Binding the helix and neighbouring strand of a UspA domain

An arginine projects from a helix of the target, a UspA domain-containing protein from Actinomycetota, and meets both chains of an antibody Fv. Its long stem offers a surface for packing, and its charged tip seeks oxygen atoms. All structures here are computed rather than measured, as is each verdict on whether a change strengthens, weakens or preserves binding.

Target: MMNRIFVAVDDSSPALAAATFAIRLVLEQPAELHFVTINEPGRDSDIILRYVSSLAADAGVAASVEKCDGDHPFDALLVAAQLWKADLIIMGRSDMRRPGQPYVGSQTEHLLEFTHLPVLVVPDPEKSPQ

Starting Fv: VH: QVQLQESGPGLVAPSQSLSITCTVSGFSLTSYLVNWVRQPPGKGLEWLGMISSRGDTYYNSALKSRLSISKDNSKSQVFLKMNSLHTDDTARYYCARDENLFMGYWGQGTTLTVSS VL: DIVLTQSPASLSASVGETVTITCRASGNIYKYLAWYQQKQGKSPQLLVYYASRLADGVPSRFSGSGSGTQYSLKINSLQPEDFGSYYCQHVGYFYTTFGGGTKLEIK

Structure prediction before any mutation:
Amino acid sequence: MMNRIFVAVDDSSPALAAATFAIRLVLEQPAELHFVTINEPGRDSDIILRYVSSLAADAGVAASVEKCDGDHPFDALLVAAQLWKADLIIMGRSDMRRPGQPYVGSQTEHLLEFTHLPVLVVPDPEKSPQ
Amino acid sequence: QVQLQESGPGLVAPSQSLSITCTVSGFSLTSYLVNWVRQPPGKGLEWLGMISSRGDTYYNSALKSRLSISKDNSKSQVFLKMNSLHTDDTARYYCARDENLFMGYWGQGTTLTVSS
Amino acid sequence: DIVLTQSPASLSASVGETVTITCRASGNIYKYLAWYQQKQGKSPQLLVYYASRLADGVPSRFSGSGSGTQYSLKINSLQPEDFGSYYCQHVGYFYTTFGGGTKLEIK
Repeated sequence: MMNRIFVAVDDSSPALAAATFAIRLVLEQPAELHFVTINEPGRDSDIILRYVSSLAADAGVAASVEKCDGDHPFDALLVAAQLWKADLIIMGRSDMRRPGQPYVGSQTEHLLEFTHLPVLVVPDPEKSPQ
Repeated sequence: QVQLQESGPGLVAPSQSLSITCTVSGFSLTSYLVNWVRQPPGKGLEWLGMISSRGDTYYNSALKSRLSISKDNSKSQVFLKMNSLHTDDTARYYCARDENLFMGYWGQGTTLTVSS
Repeated sequence: DIVLTQSPASLSASVGETVTITCRASGNIYKYLAWYQQKQGKSPQLLVYYASRLADGVPSRFSGSGSGTQYSLKINSLQPEDFGSYYCQHVGYFYTTFGGGTKLEIK
């Protein structure tokens, strides 16, 4: 049962597609929604959180947000998901490594290797064939 | 330990310009958004604007034409500048850091008096 | 932009009483609302975020509630240190806004 949906976000197109997808899921099946971003120097993490919050609110969905610190961002995401008691992790897919071939990005690959939670990977709509 | 501290001129004449500095410690301005808020004597809190980690600025629309926010990451300082001061700009001025959308850390504030 | 209306503007109560302060939003704010306490001569302090979650170190006699356009801060069993002003706050993408405040005086 998807009661608590945890979404990893940044300002990339795949991450925003993941956020949009998660919002649509909550509109169809009410659930708790939590957006998490990694706090890295020079990245506008607080603006990212404000943006995804407003995106959810504009769609009629309440969501909480969190900024994670850490030298090991993959472990930080896993710990945050566990502490929040997530049922599902949603994240974007990066196509940067091999054009024309699916690639899920290093954060997604790490999460898939080390989590027992279901993970839903949302493709980049700008690069997805549709 | 996260700390924010405001400093400014204290007293300024009308029509002059204000510059207030927020000096931060215990965190990097490259990782956190900082807000400016003021409070006229005996009145409520008024948000003035904010500056993001990357330096993008956002302002209260009613005051936007007179405000400028900037920062120097290497000095851990955020600057609030306001032009064309009126006596109505007399207030205590605060800087505050976002903590997951909400202002979790505040400076002690500095008082600006605009008087002839 | 969202406008927040707080009521009452001022309130007197005795130690030990329970009080409720309200914040009404001009549109649905989906629990993106915080409450701040400001004691005389001090900086504001975050009490409640996401409408109902207590900030670290805030006594359990404080509680927040609400949804949609109506939100409340409740203080059970008032203590002498609770007097001061209380502000609600909403965060939008490009802006932040505060309610007009409620001054709590202890009799």

Antibody residues are marked VH or VL and numbered sequentially along each chain; unmarked residues belong to the target. The arginine is R50. Each variant is made from, and compared with, the best design so far, called the reference.

The variant with VH L33V, VH L101P and VL G92D is predicted to bind far worse than the reference. In the reference, VH L33 rests on D46 and I47, VH L101 lies against L49, R50 and V65, and the VL G92 backbone hydrogen-bonds to R50. The variant has no reliable pose, so disrupted packing is only a possible cause.

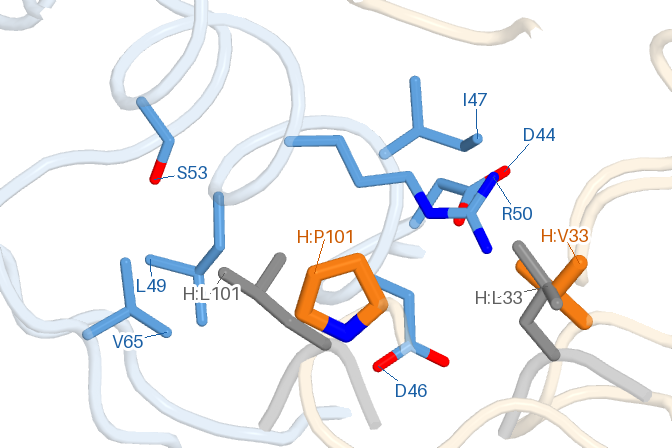
VH L33V and VH L101P near D46, I47, R50 and V65, with old side chains gray, new ones orange and target residues blue. Throughout, dashed lines are the polar contacts of just the one model drawn; the description keeps to bonds found in a majority of the models.

The binding prediction for VH R54K, VH L101D and VL Y93F is a large loss. No dependable complex emerges. Aspartate would bring a charge to where leucine meets the nonpolar L49 and V65, although altering the VH R54 salt bridge to D11 could also matter.

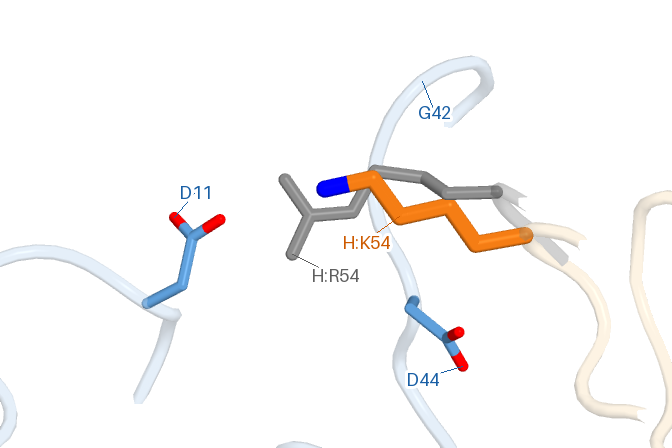
VH R54K beside D11, G42 and D44.

VH S31R with VH S53Y is expected to leave the Fv binding much less tightly. The original serines use their backbones to bond to K67 and D44, respectively. Larger side chains might crowd these close approaches, but the variant's placement is too uncertain to tell.

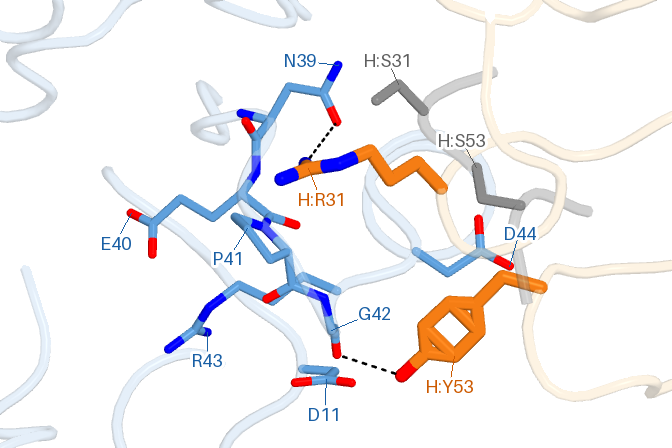
VH S31R and VH S53Y by D11 and the loop from N39 to D44.

Modelling suggests that, with VH L101S and VL Y93I, the Fv loses much of its affinity. No clear pose remains. Serine is probably too small and polar to replace the leucine's packing, though the tyrosine lying against R50 and Y51 is replaced as well.

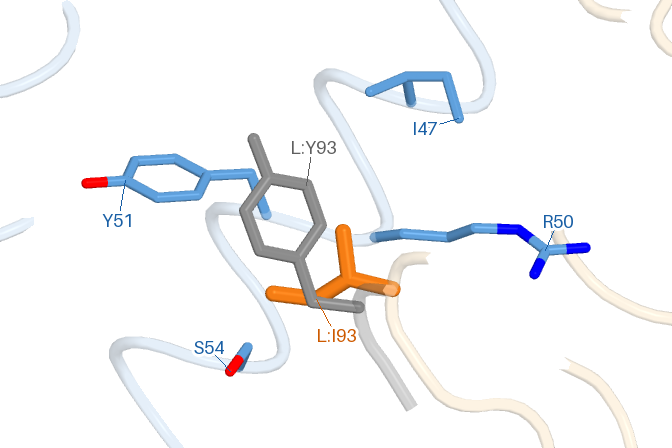
VL Y93I among I47, R50, Y51 and S54.

The variant with VH Y32S and VH L101P falls far short of the reference in predicted binding. It gives up a ring that covers K67 and bonds to D69, while proline constrains the third VH loop. Either change might explain why no trustworthy pose is found.

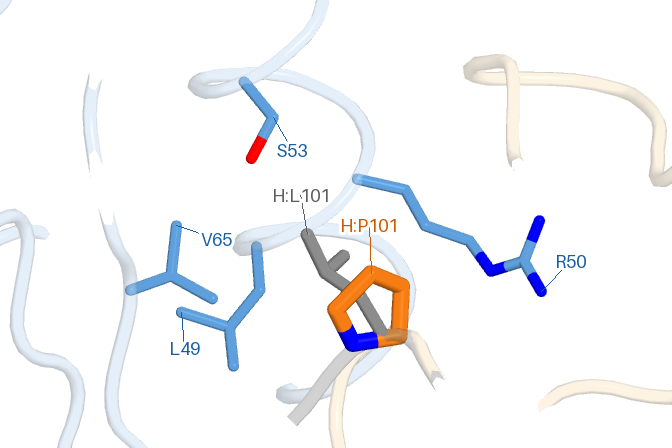
VH L101P, laid onto the reference pose, near L49, R50 and V65.

For VH T30W, VH N35Y and VH R54N, the computed result is a loss of binding. VH Y35 gains a hydrogen bond to R50, but VL V91 and VL T96 lose hold of that arginine, suggesting that the new partner displaces the old. VH N54 cannot keep the salt bridge to D11, and VH W30 only grazes the target, as threonine does.

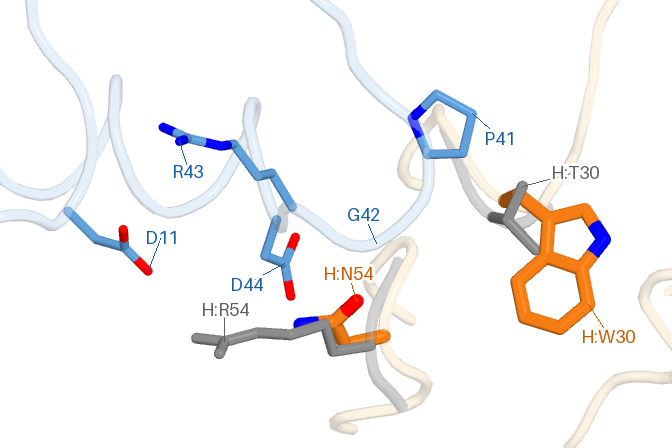
VH R54N and VH T30W near D11 and the loop from P41 to D44.

VH T30V with VL T96K is expected to weaken binding greatly. VL T96 hydrogen-bonds to R50, so lysine would plausibly set one positive charge against another, whereas VH T30 hardly meets the target. No reliable structure is available to confirm this reading.

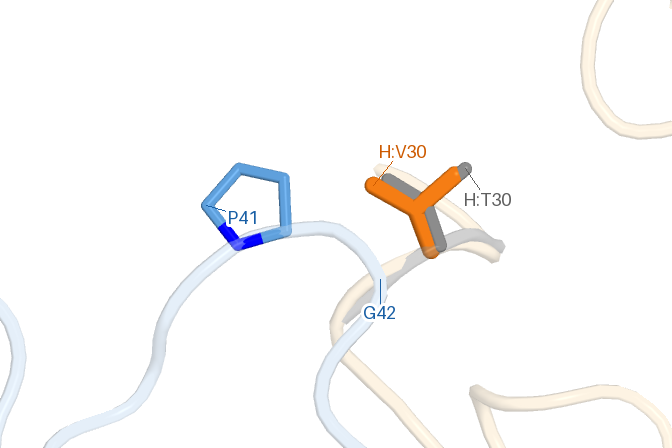
VH T30V, laid onto the reference pose, beside P41 and G42.

Modelling suggests that VH M50G with VL Y30D costs a great deal of affinity. Glycine removes a side chain that leans on R50, and aspartate puts charge where a ring covers A57, G60 and A62. Lost packing is a likely cause, though the variant cannot be placed with confidence.

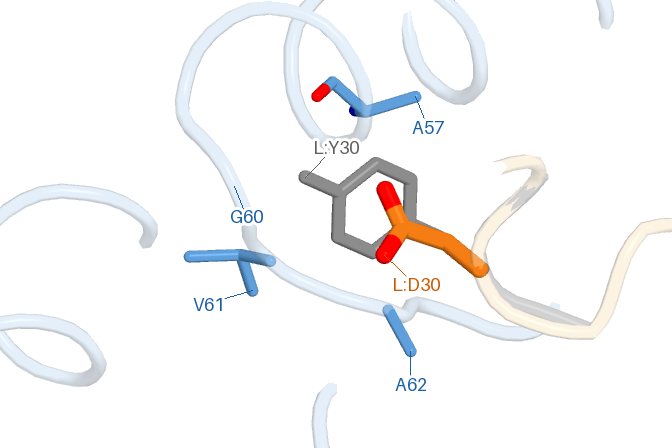
VL Y30D, laid onto the reference pose, facing A57, G60, V61 and A62.

The variant with VH Y32R, VH L33A and VH L101V is predicted to bind far more weakly than the reference. Its pose is unresolved, but both leucines that rest on the helix become shorter, and arginine may be repelled by K67.

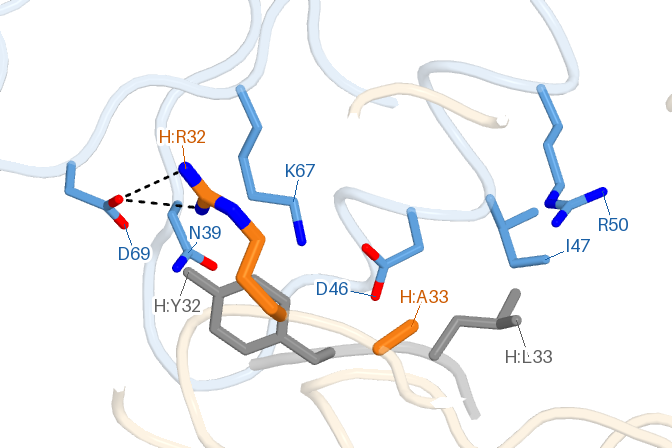
VH Y32R and VH L33A near D46, I47, K67 and D69.

The binding prediction for VH Y58W with VL Y50H is essentially no change. Tryptophan covers I47 as tyrosine does, while histidine keeps contact with S64 but drops the hydrogen bond to the V65 backbone. New contacts elsewhere, with N39 and S54, may compensate. The starting design remains the reference.

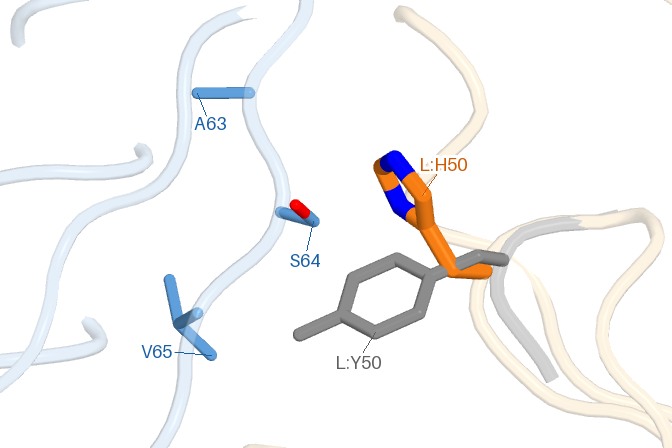
VL Y50H alongside A63, S64 and V65.

VL Y32N with VL Y93I is expected to leave the Fv binding more tightly, and this variant becomes the reference. Asparagine trades the tyrosine's packing and its bonds to the S53 and A63 backbones for a hydrogen bond to S53. Isoleucine keeps R50 and Y51 and also reaches S54. These contacts do not clearly explain the gain, but they suggest that VH L101S is the harmful partner in the earlier pairing with VL Y93I.

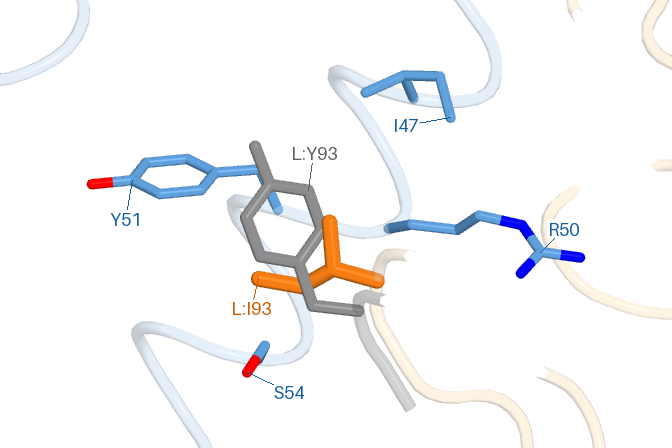
VL Y93I against I47, R50, Y51 and S54.

Modelling suggests that, with VH D98Y and VL G92Q, affinity falls sharply. No convincing pose survives, and both changes affect partners of R50. Tyrosine cannot form the aspartate's salt bridge, and replacing glycine may distort a backbone that bonds to the arginine.

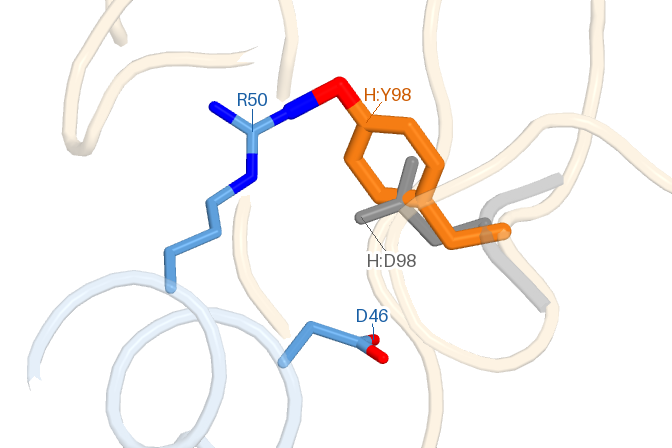
VH D98Y next to D46 and R50.

The variant with VL Y30V and VL I93F outperforms the reference in predicted binding, and both changes are carried forward. Valine covers the same A57, G60, V61 and A62 as tyrosine, so a compact nonpolar group seems sufficient there. Phenylalanine retains R50 and Y51 and exchanges S54 for the more hydrophobic I47. VH S52 also regains I47, and VH S53 adds a hydrogen bond to D44. Neither change can be credited alone.

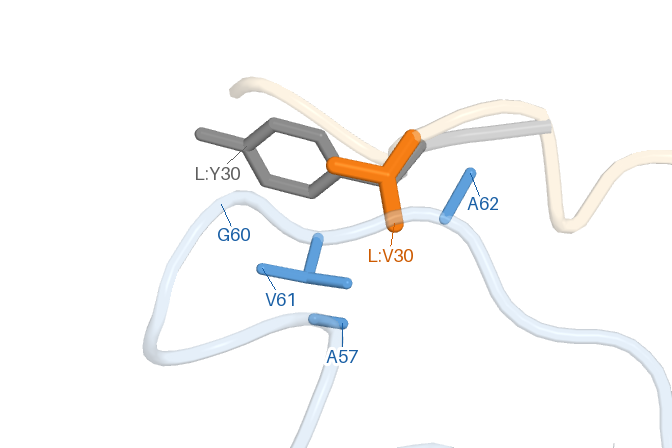
VL Y30V facing A57, G60, V61 and A62.

For VH S31R, VH R54Y and VL V30I, the computed verdict on binding is a loss. VH R31 adds contacts with N39 and P41, and VL I30 covers the same patch as valine, but VH Y54 forfeits the salt bridge to D11. That lost charge pairing is a plausible cause, as with VH R54N.

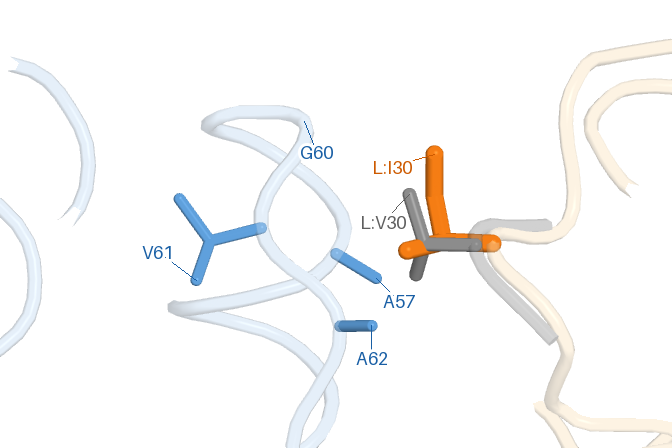
VL V30I beside A57, G60, V61 and A62.

VL N28V with VL Y95F is expected to loosen binding. VL N28 only brushes G60, and valine finds no lasting contact. The backbone hydrogen bond from VL Y95 to R50 disappears, perhaps because removing the hydroxyl shifts the loop.

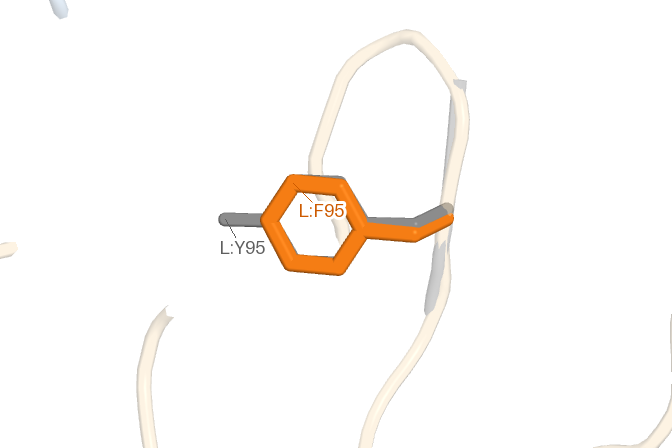
VL Y95F, with no target residue near enough to be drawn.

Modelling suggests that, with VH D98E, VL V91I and VL F94Q, the Fv gains affinity, making this variant the reference. Glutamate preserves the salt bridge to R50, though it still lies near the like-charged D46. Isoleucine stays against R50, and glutamine now grazes it. Meanwhile VL Y50 shifts its bonding from the backbone of V65 to that of A63 and S64, and VH L101 leaves L49. A better fit around the arginine is plausible, but the individual contributions are unknown.

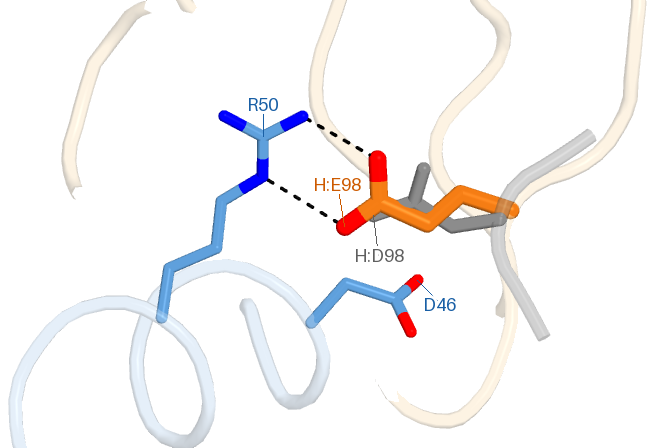
VH D98E near D46 and R50.

The variant with VH D56L, VH Y58K and VL N32T roughly matches the reference in predicted binding and is not adopted. Leucine removes a negative charge near D44 and settles on I47, but lysine abandons the tyrosine's contact with I47, and threonine loses the hydrogen bond to S53. Gains and losses appear to cancel.

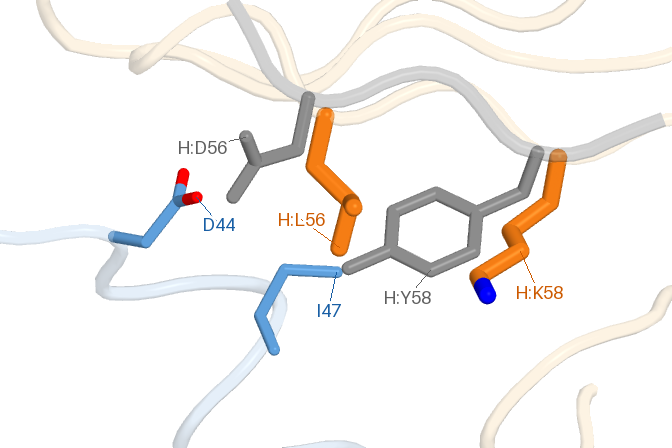
VH D56L and VH Y58K near D44 and I47.

The best design therefore carries VH D98E, VL Y30V, VL Y32N, VL V91I, VL Y93F and VL F94Q. It is predicted to bind far better than the starting Fv, through a confidently modelled interface.

Final Fv: VH: QVQLQESGPGLVAPSQSLSITCTVSGFSLTSYLVNWVRQPPGKGLEWLGMISSRGDTYYNSALKSRLSISKDNSKSQVFLKMNSLHTDDTARYYCAREENLFMGYWGQGTTLTVSS VL: DIVLTQSPASLSASVGETVTITCRASGNIVKNLAWYQQKQGKSPQLLVYYASRLADGVPSRFSGSGSGTQYSLKINSLQPEDFGSYYCQHIGFQYTTFGGGTKLEIK

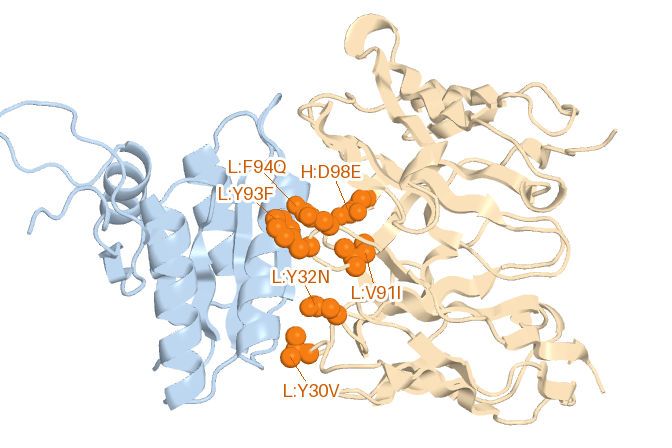
The whole final complex, with the target pale blue, the Fv pale orange and side chains that differ from the start as orange spheres.

The predictions favor a binder that surrounds R50. VH E98 supplies the opposite charge, VL T96 and the backbones of VL G92 and VL Y95 supply hydrogen bonds, and VH M50, VH L101, VL I91 and VL F93 supply nonpolar packing. Around this centre, they favor leucine at VH 33 against D46 and I47, tyrosine at VH 32 for K67 and D69, and a small residue at VH 53 near D44. Arginine is preferred at VH 54, although in the final model it lies along G42, R43 and D44 without the D11 salt bridge. A compact hydrophobic residue suits VL 30, and a small polar one suits VL 32 beside S53, while VH 58 and VL 50 appear more tolerant.

The predictions disfavor shortening VH L101 or making it polar, enlarging VL G92, removing the acid at VH 98, and placing positive charge beside R50 or negative charge against A57 and A62. Because every variant combines changes, each of these preferences remains an inference.